The target was a FecR domain-containing protein from Hyphomicrobiales. Its binding site comprised several β-strands and the adjoining loops, which presented a mixture of charged, small polar and hydrophobic residues.

The target had the sequence: MPNRTWITRFVVDRRGFFYAAIGAILPALKIRPASAAEEVGSVQEVKGDAFAEAEGRRRNLQRSAPLFLKDIVATGPDARLVLHLGSATTLQLGSSARLTIDRFLVNVGGDITLQSGPILFDRSEDAAPVDMQFHGSFGLIAVRGTRFFAGPSAGVFGVFVARGAVTVSAAGTEVVVRAGEGTNIPLMGGAPSAPTPWGAERIRNAMQSVQ

The starting design, a helical minibinder of 66 residues, had the sequence: SEEEEEERREERRLAREARALAKELLAAGKITPQQYENVKKIMKKKGQGPAFYREFLAQLRNTAAQ

Co-folded model of the target and the binder:
């Protein structure tokens, strides 16, 4: 049986991704580089259970764990998770949150699908603003250089802005939510309410849900 | 894995419950026909996680209480 020199490499390197003994097909025994997932950030802090999913595989998230483009990131029922995206963006996830990092380019921005919150997004004031979009069944949240909350609040989906402004678009309606204000989407697929100031207790509860 | 299968079962159960409640709300005049169709469309989404469906069901229950 001729050995095409591949035995030396098949069982020794997971990055070479060959764990086969003898194949029924003579695959091209060239090591095909797997598409390396692009690293976009890391876990700053975690309390409770948090995981990422990529390509059908789950991995637990611990402090300093890398995050990659297309990761689905999720938290358990009593968890808190703090992520860094690039050097200047922090994303906090509260309990039972789930999101997908669809796109992120340092100093440009990105796209996140938010399946469930609560989350708190913060772009450092010391950094150049970037354009982020948060998509979900609620609609679209478009942001540039803000600090904002999105997720369950007071029985509805709420968006509150602590710093800056965001645009919330849903059901053919667009509102601009400014610092100190929030909007409600009482039923996903419906229109956002006219922005109004949130009371201190509601703000406190929202922040506690992610911190 | 077994955990992922349990999550999908829970998602399907929650989605059925949400559709049933939305039908009741439509009949009671508490949501519009367009809102009902949106609920059905949203409940067909996959891979959202059980919390997504729990959040939406809570929204429907909140609507029912008004």
């Amino acid at each position: 049986m001729p050995n095409r020199t591949w035995i030396t490499r098949f069982v020794v390197d997971r990055r070479g991704f060959f764990y086969a003994a003898i194949g029924a097909i003579l695959p091209a025994l060239k090591i095909r580089p797997a598409s390396a997932a692009e690293e976009v950030g890391s876990v700053q802090e975690v309390k409770g259970d948090a995981f990422a999913e990529a390509e059908g595989r789950r991995r637990n998230l611990q402090r300093s764990a890398p995050l990659f483009l297309k990761d689905i990131v999720a938290t358990g029922p009593d968890a808190r998770l703090v992520l860094h995206l690039g050097s200047a963006t922090t994303l906090q996830l509260g309990s039972s949150a789930r999101l997908t990092i669809d796109r992120f380019l340092v100093n440009v921005g990105g796209d996140i699908t938010l399946q469930s919150g609560p989350i708190l997004f913060d772009r450092s004031e010391d950094a150049a603003p970037v354009d982020m979009q948060f998509h979900g069944s609620f609609g679209l949240i478009a942001v540039r250089g803000t600090r904002f909350f999105a997720g369950p609040s007071a029985g509805v989906f709420g968006v509150f802005v602590a710093r800056g402004a965001v645009t919330v678009s849903a059901a053919g309606t667009e509102v601009v939510v400014r610092a100190g204000e929030g909007t409600n989407i009482p039923l996903m697929g419906g229109a956002p309410s006219a922005p109004t100031p949130w009371g201190a207790e509601r703000i406190r509860n929202a922040m506690q849900s992610v911190q | 894995s077994e955990e992922e299968e349990e999550e999908r079962r829970e998602e399907r159960r929650l989605a059925r419950e949400a559709r049933a409640l939305a039908k009741e709300l439509l009949a009671a005049g508490k949501i519009t026909p367009q809102q009902y169709e949106n609920v059905k469309k949203i409940m067909k989404k996959k891979g959202q996680g059980p919390a997504f469906y729990r959040e939406f069901l809570a929204q429907l229950r909140n609507t029912a209480a008004q």

All structures and outcomes were computational predictions, and none was measured. Each variant was compared with the parent sequence, meaning the best design at that point.

As far as predicted binding went, the pair Q48->D and G49->Y was highly detrimental. In the parent sequence, these loop residues lay against the target's strands, Q48 packing on target Q115 and G49 grazing target R98. The variant could not be placed on the target with confidence. A shorter, charged residue at 48 or a bulky ring at 49 may have disturbed the loop, but their effects could not be separated.

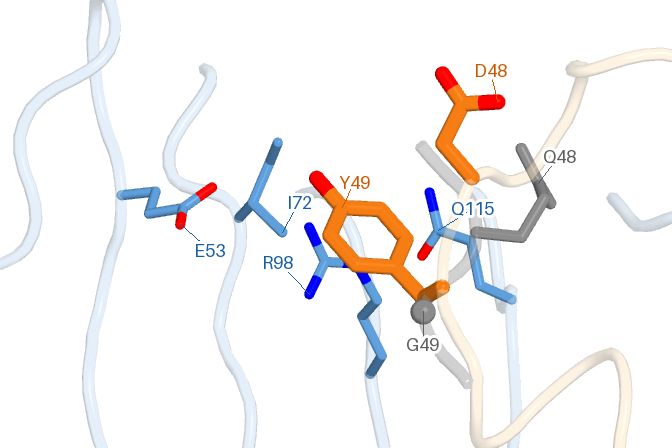
Binder substitutions Q48->D and G49->Y, with old side chains in gray, new ones in orange and target E53, I72, R98 and Q115 in blue. These views use one predicted model apiece and draw its polar contacts as dashes; the text counts only contacts that most of the models share.

The substitution F52->L greatly weakened predicted affinity. From the binder's third helix, F52 had packed on target S137 and M188, and without it no reliable binding mode emerged. Since leucine is also hydrophobic, the size or flat shape of the ring probably mattered.

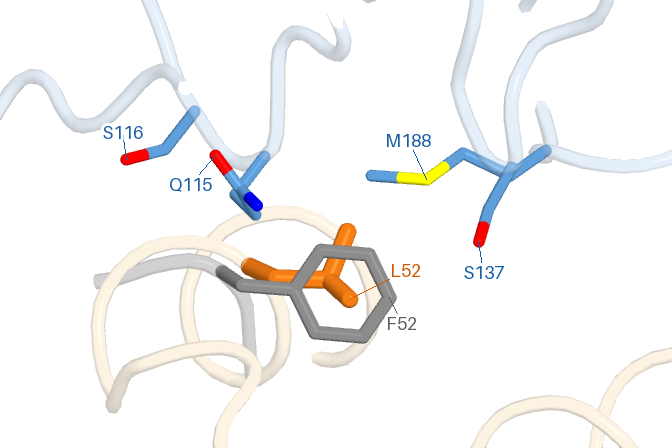
Binder F52->L with target Q115, S116, S137 and M188.

Incorporating K45->L sharply reduced modelled affinity. K45, in a binder loop, had only brushed target S137, yet the variant's position on the target became uncertain. So marginal a contact did not explain the loss.

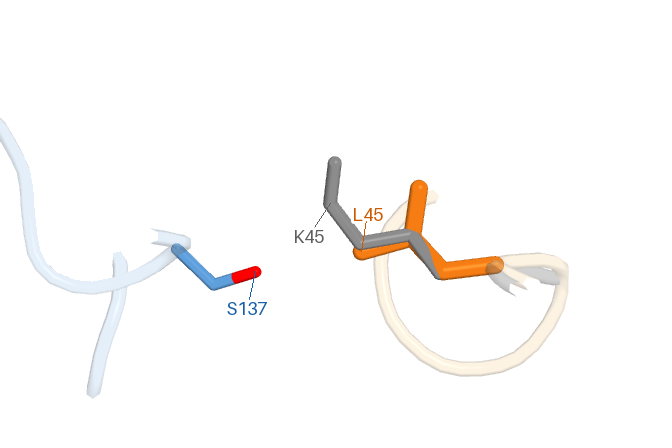
Binder K45->L beside target S137.

The expected effect of N38->L with L60->E was much weaker binding. N38, on the binder's second helix, had just reached target G189, while L60, on the third, had rested on target L187. No dependable complex was obtained. A carboxylate would be a poor partner for the target's leucine, although the substitution at 38 could also have been responsible.

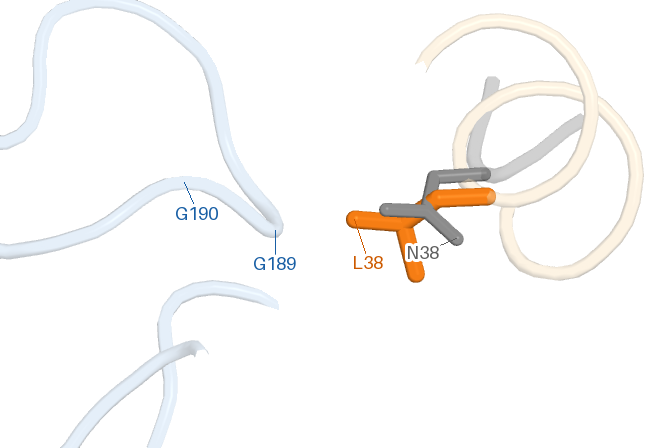
Binder N38->L with target G189 and G190.

As a result of N38->D alone, much of the predicted affinity was lost, along with any well-defined placement. Aspartate is close to asparagine in size, but it is charged and lacks the amide hydrogen-bond donor. It may therefore have been ill suited to the backbone around target G189, light as the original contact was.

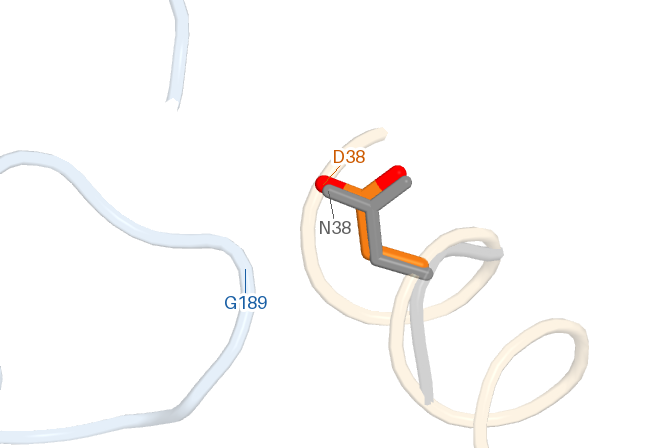
Binder N38->D beside target G189.

The variant carrying E7->N and A51->I was predicted to bind far worse. E7, on the binder's first helix, had formed a salt bridge with target R58, and A51, on the third, had sat against target S96. Removal of the charge and crowding by a branched side chain were both plausible causes, but the modelled complex was too uncertain to distinguish them.

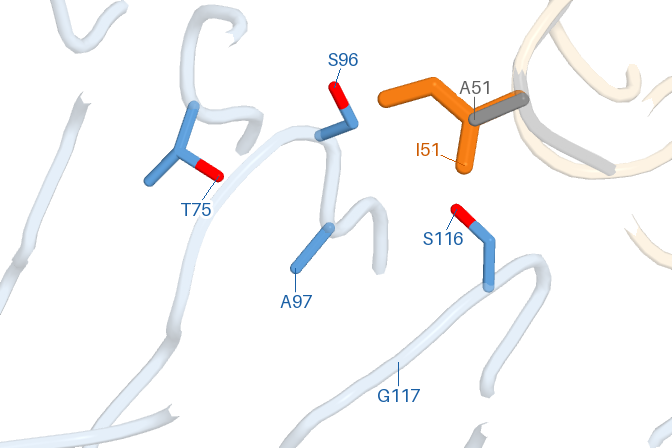
Binder A51->I among target T75, S96, A97, S116 and G117.

For computed binding, the combination of G47->N and T63->I was beneficial. Binder G47 had made a backbone hydrogen bond to target R98, whereas N47 only skimmed that residue. On the third helix, T63 had lacked a steady partner, but I63 packed on target L187. This added hydrophobic contact was the more obvious explanation, although neither substitution was tested alone. Both entered the parent sequence.

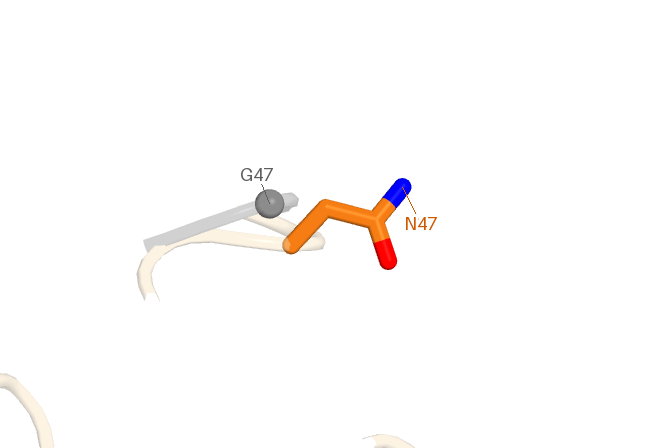
Binder G47->N, with no target residue near enough to be drawn.

The substitution A51->N improved predicted affinity and was also carried forward. Like alanine, asparagine packed on target S96, and the contacts changed elsewhere. Binder N38 and E55 gained hydrogen bonds to the backbones of target G189 and G117, respectively, and binder F52 reached target Q115. Meanwhile, binder E4 lost its salt bridge with target R58, and binder N62 its hydrogen bond to target G155. A small polar amide may have suited this serine-lined patch and allowed the helix to settle differently.

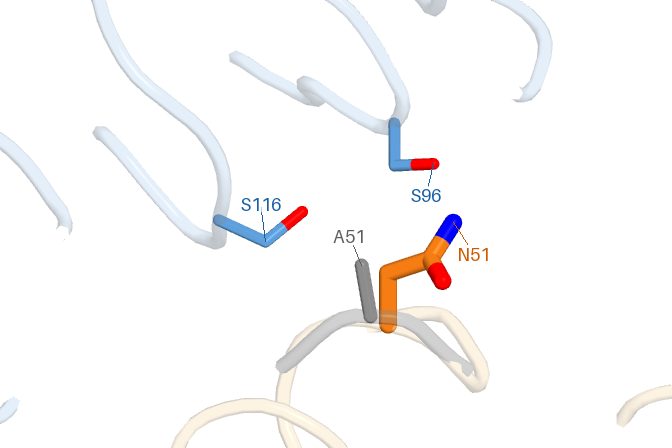
Binder A51->N with target S96 and S116.

Introducing E3->K reduced computed affinity. Binder E3 had formed a salt bridge with target R58, and lysine instead put a positive charge beside that arginine. Exchanging attraction for repulsion was the likely cause, though the hydrogen bond from binder N38 to target G189 also disappeared.

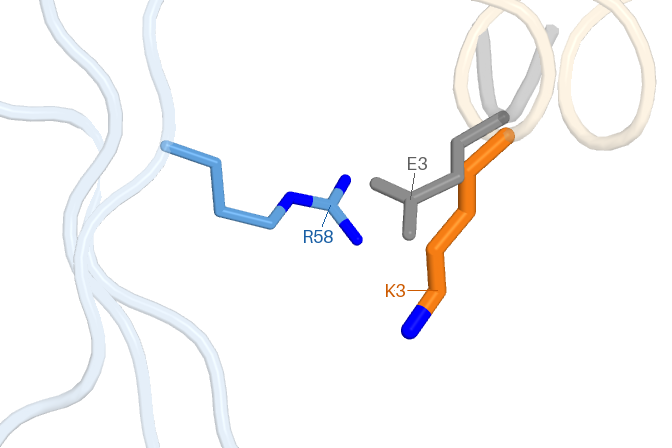
Binder E3->K beside target R58.

The predicted effect of F52->S with Q59->F was that binding became far weaker. Binder F52 had contacted target Q115, S137 and M188, while Q59 had packed on target L187 and hydrogen-bonded to the backbone of M188. The variant had no convincing bound arrangement. Serine could hardly fill the space of a ring, and a phenylalanine side chain could not make the hydrogen bond, so either substitution might have sufficed.

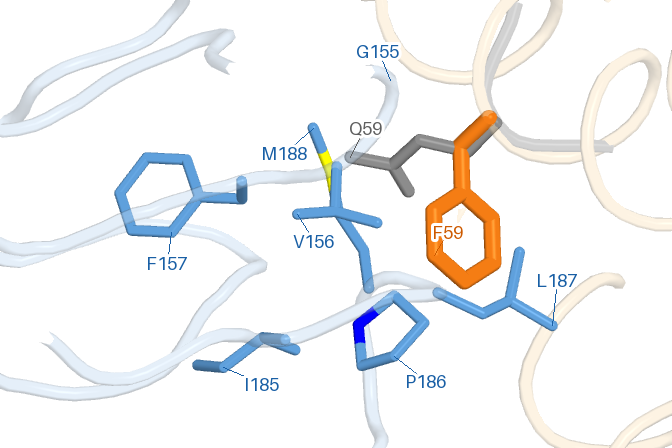
Binder Q59->F among target G155 to F157 and I185 to M188.

With E4->R and Q48->M, modelled affinity was neither appreciably gained nor lost, and the parent sequence was retained. Binder E4 had been close to the like-charged target E53, but R4 found no lasting contact. M48 kept the backbone hydrogen bond to target R98, which needs no particular side chain, and packed on target Q115. Any benefit may have been offset by the loss of the bond between binder N38 and target G189.

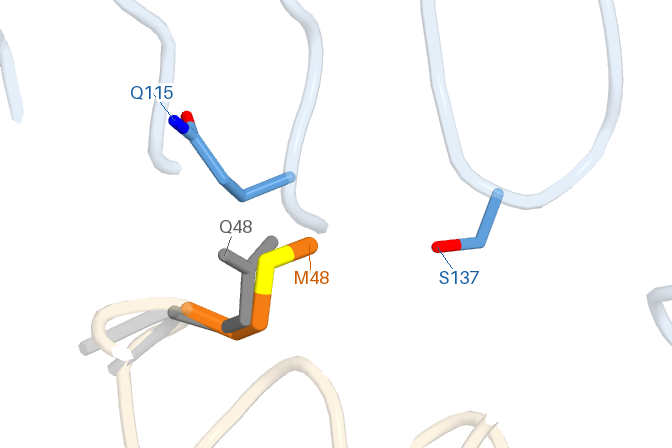
Binder Q48->M with target Q115 and S137.

The N51->I and L60->R variant was computed to bind much worse and could not be positioned reliably. Binder N51 had lain against target S96, and L60 against target L187. The substitutions offered a hydrophobic group to a polar partner and a charge to a hydrophobic one, and either mismatch could have contributed.

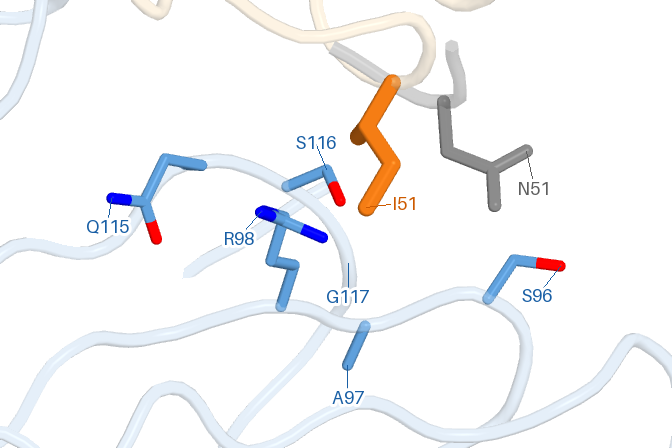
Binder N51->I among target S96 to R98 and Q115 to G117.

In terms of predicted binding, I31->R with L60->P was strongly detrimental. R31, in a binder loop, packed on target L187, which I31 had scarcely reached, but P60 lost the leucine's hold on that residue. Binder N51 and F52 also parted from target S96 and Q115, respectively, and gains that included a restored salt bridge from binder E4 to target R58 did not compensate. Proline lacks a backbone amide hydrogen and may have distorted the third helix.

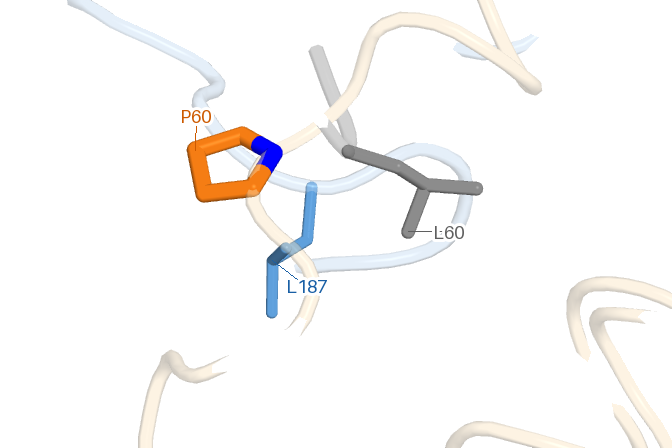
Binder L60->P beside target L187.

Together, E55->L and Q59->I severely weakened modelled affinity and left the binding mode unresolved. Binder E55 had packed on target S116 and P152, and Q59 on target L187. They had also hydrogen-bonded to the target backbone, at G117 and M188 respectively. Aliphatic side chains cannot form such bonds, which suggested that hydrophobic packing alone was insufficient at one or both positions.

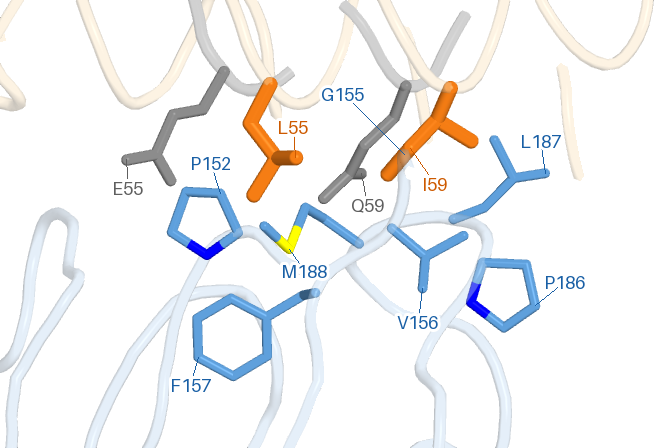
Binder E55->L and Q59->I with target P152, G155 to F157 and P186 to M188.

Incorporating G49->S and F56->L lowered predicted affinity. Binder S49 remained at the fringe of target R98, while L56 kept the phenylalanine's contact with target M188 but lost L187. Binder V39 and N38 gained packing on target L187 and G189, respectively. However, binder Q48 lost its backbone hydrogen bond to target R98, and F52 withdrew from target Q115 and S137. These losses near the binder loop may have been decisive, but could not be assigned to either substitution.

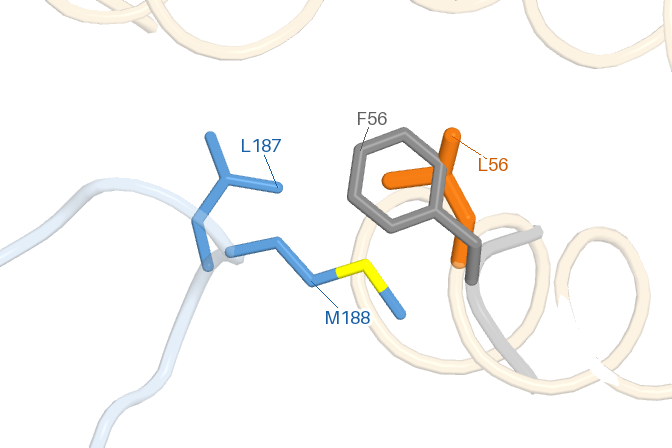
Binder F56->L with target L187 and M188.

The expected effect of E4->I with F56->M was stronger binding, and both joined the parent sequence. Isoleucine removed a negative charge near target E53 and packed on target E53 and G56, although binder E7 now approached E53. M56, like L56 before it, contacted only target M188, with binder V39 again taking up L187. This resemblance suggested that the accompanying substitutions contributed to the opposite outcomes, though a better fit of the flexible methionine remained possible.

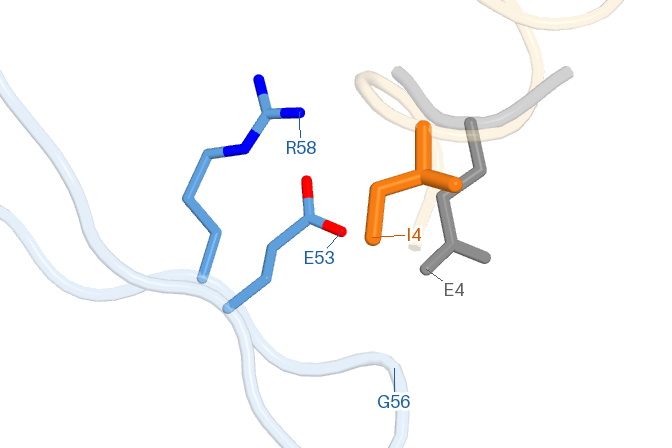
Binder E4->I with target E53, G56 and R58.

As a result of N51->I and F52->I, a great deal of computed affinity was lost. Binder I51 touched target S116 as well as S96, but I52 retained only target M188, giving up Q115 and S137. Binder I4 also lost its packing, and Q48 its hydrogen bond to target R98. The result was consistent with a need for the ring at 52, although isoleucine at 51 had likewise appeared only in much poorer variants.

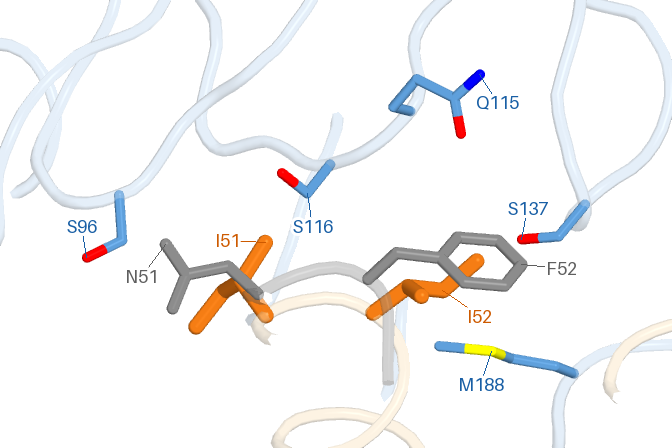
Binder N51->I and F52->I with target S96, Q115, S116, S137 and M188.

The variant combining N51->H and E55->I was predicted to bind far worse. Binder H51 still rested on target S96. I55 packed on target M188, in place of the glutamate's contacts with S116 and P152 and its hydrogen bond to G117. This again pointed to a polar role for position 55, without excluding a cost from the larger histidine.

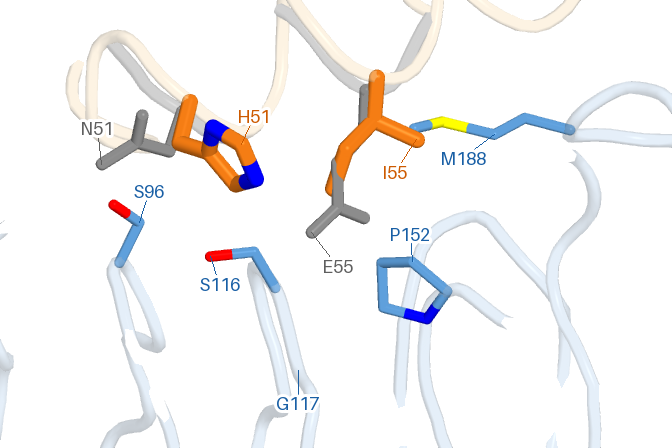
Binder N51->H and E55->I with target S96, S116, G117, P152 and M188.

The best design overall carried E4->I, G47->N, A51->N, F56->M and T63->I. It was predicted to bind far better than the starting design, and its interface was modelled with confidence.

Its sequence was: SEEIEEERREERRLAREARALAKELLAAGKITPQQYENVKKIMKKKNQGPNFYREMLAQLRNIAAQ

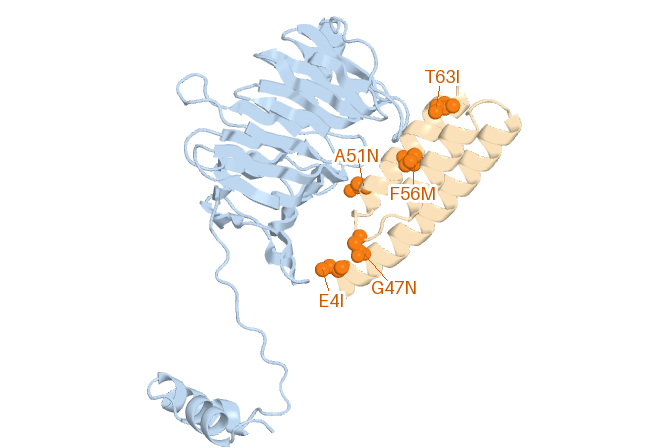
The final complex, with the target in pale blue, the binder in pale orange and side chains that differ from the start as orange spheres.

Taken together, the predictions favored a binder whose third helix carried most of the interface. Hydrophobic side chains gathered around target L187 and M188, supplied by binder V39, I42, M56, L60 and I63, while the aromatic F52 linked target M188 to Q115 and S137. Polar residues were favored alongside them: asparagine at 51 against target S96, and N38, E55 and Q59 for hydrogen bonds to the target backbone. On the first helix, the preferred arrangement was acidic E3 and E7 facing target R58, with an uncharged residue at 4 beside target E53.

Single substitutions argued against lysine at binder position 3, aspartate at 38 and leucine at 45 or 52. With less certainty, because the substitutions came in pairs, the predictions also disfavored a charge or proline at 60, isoleucine at 51, replacement of the loop glycine at 49, and hydrophobic residues in place of the hydrogen-bonding side chains at 55 and 59.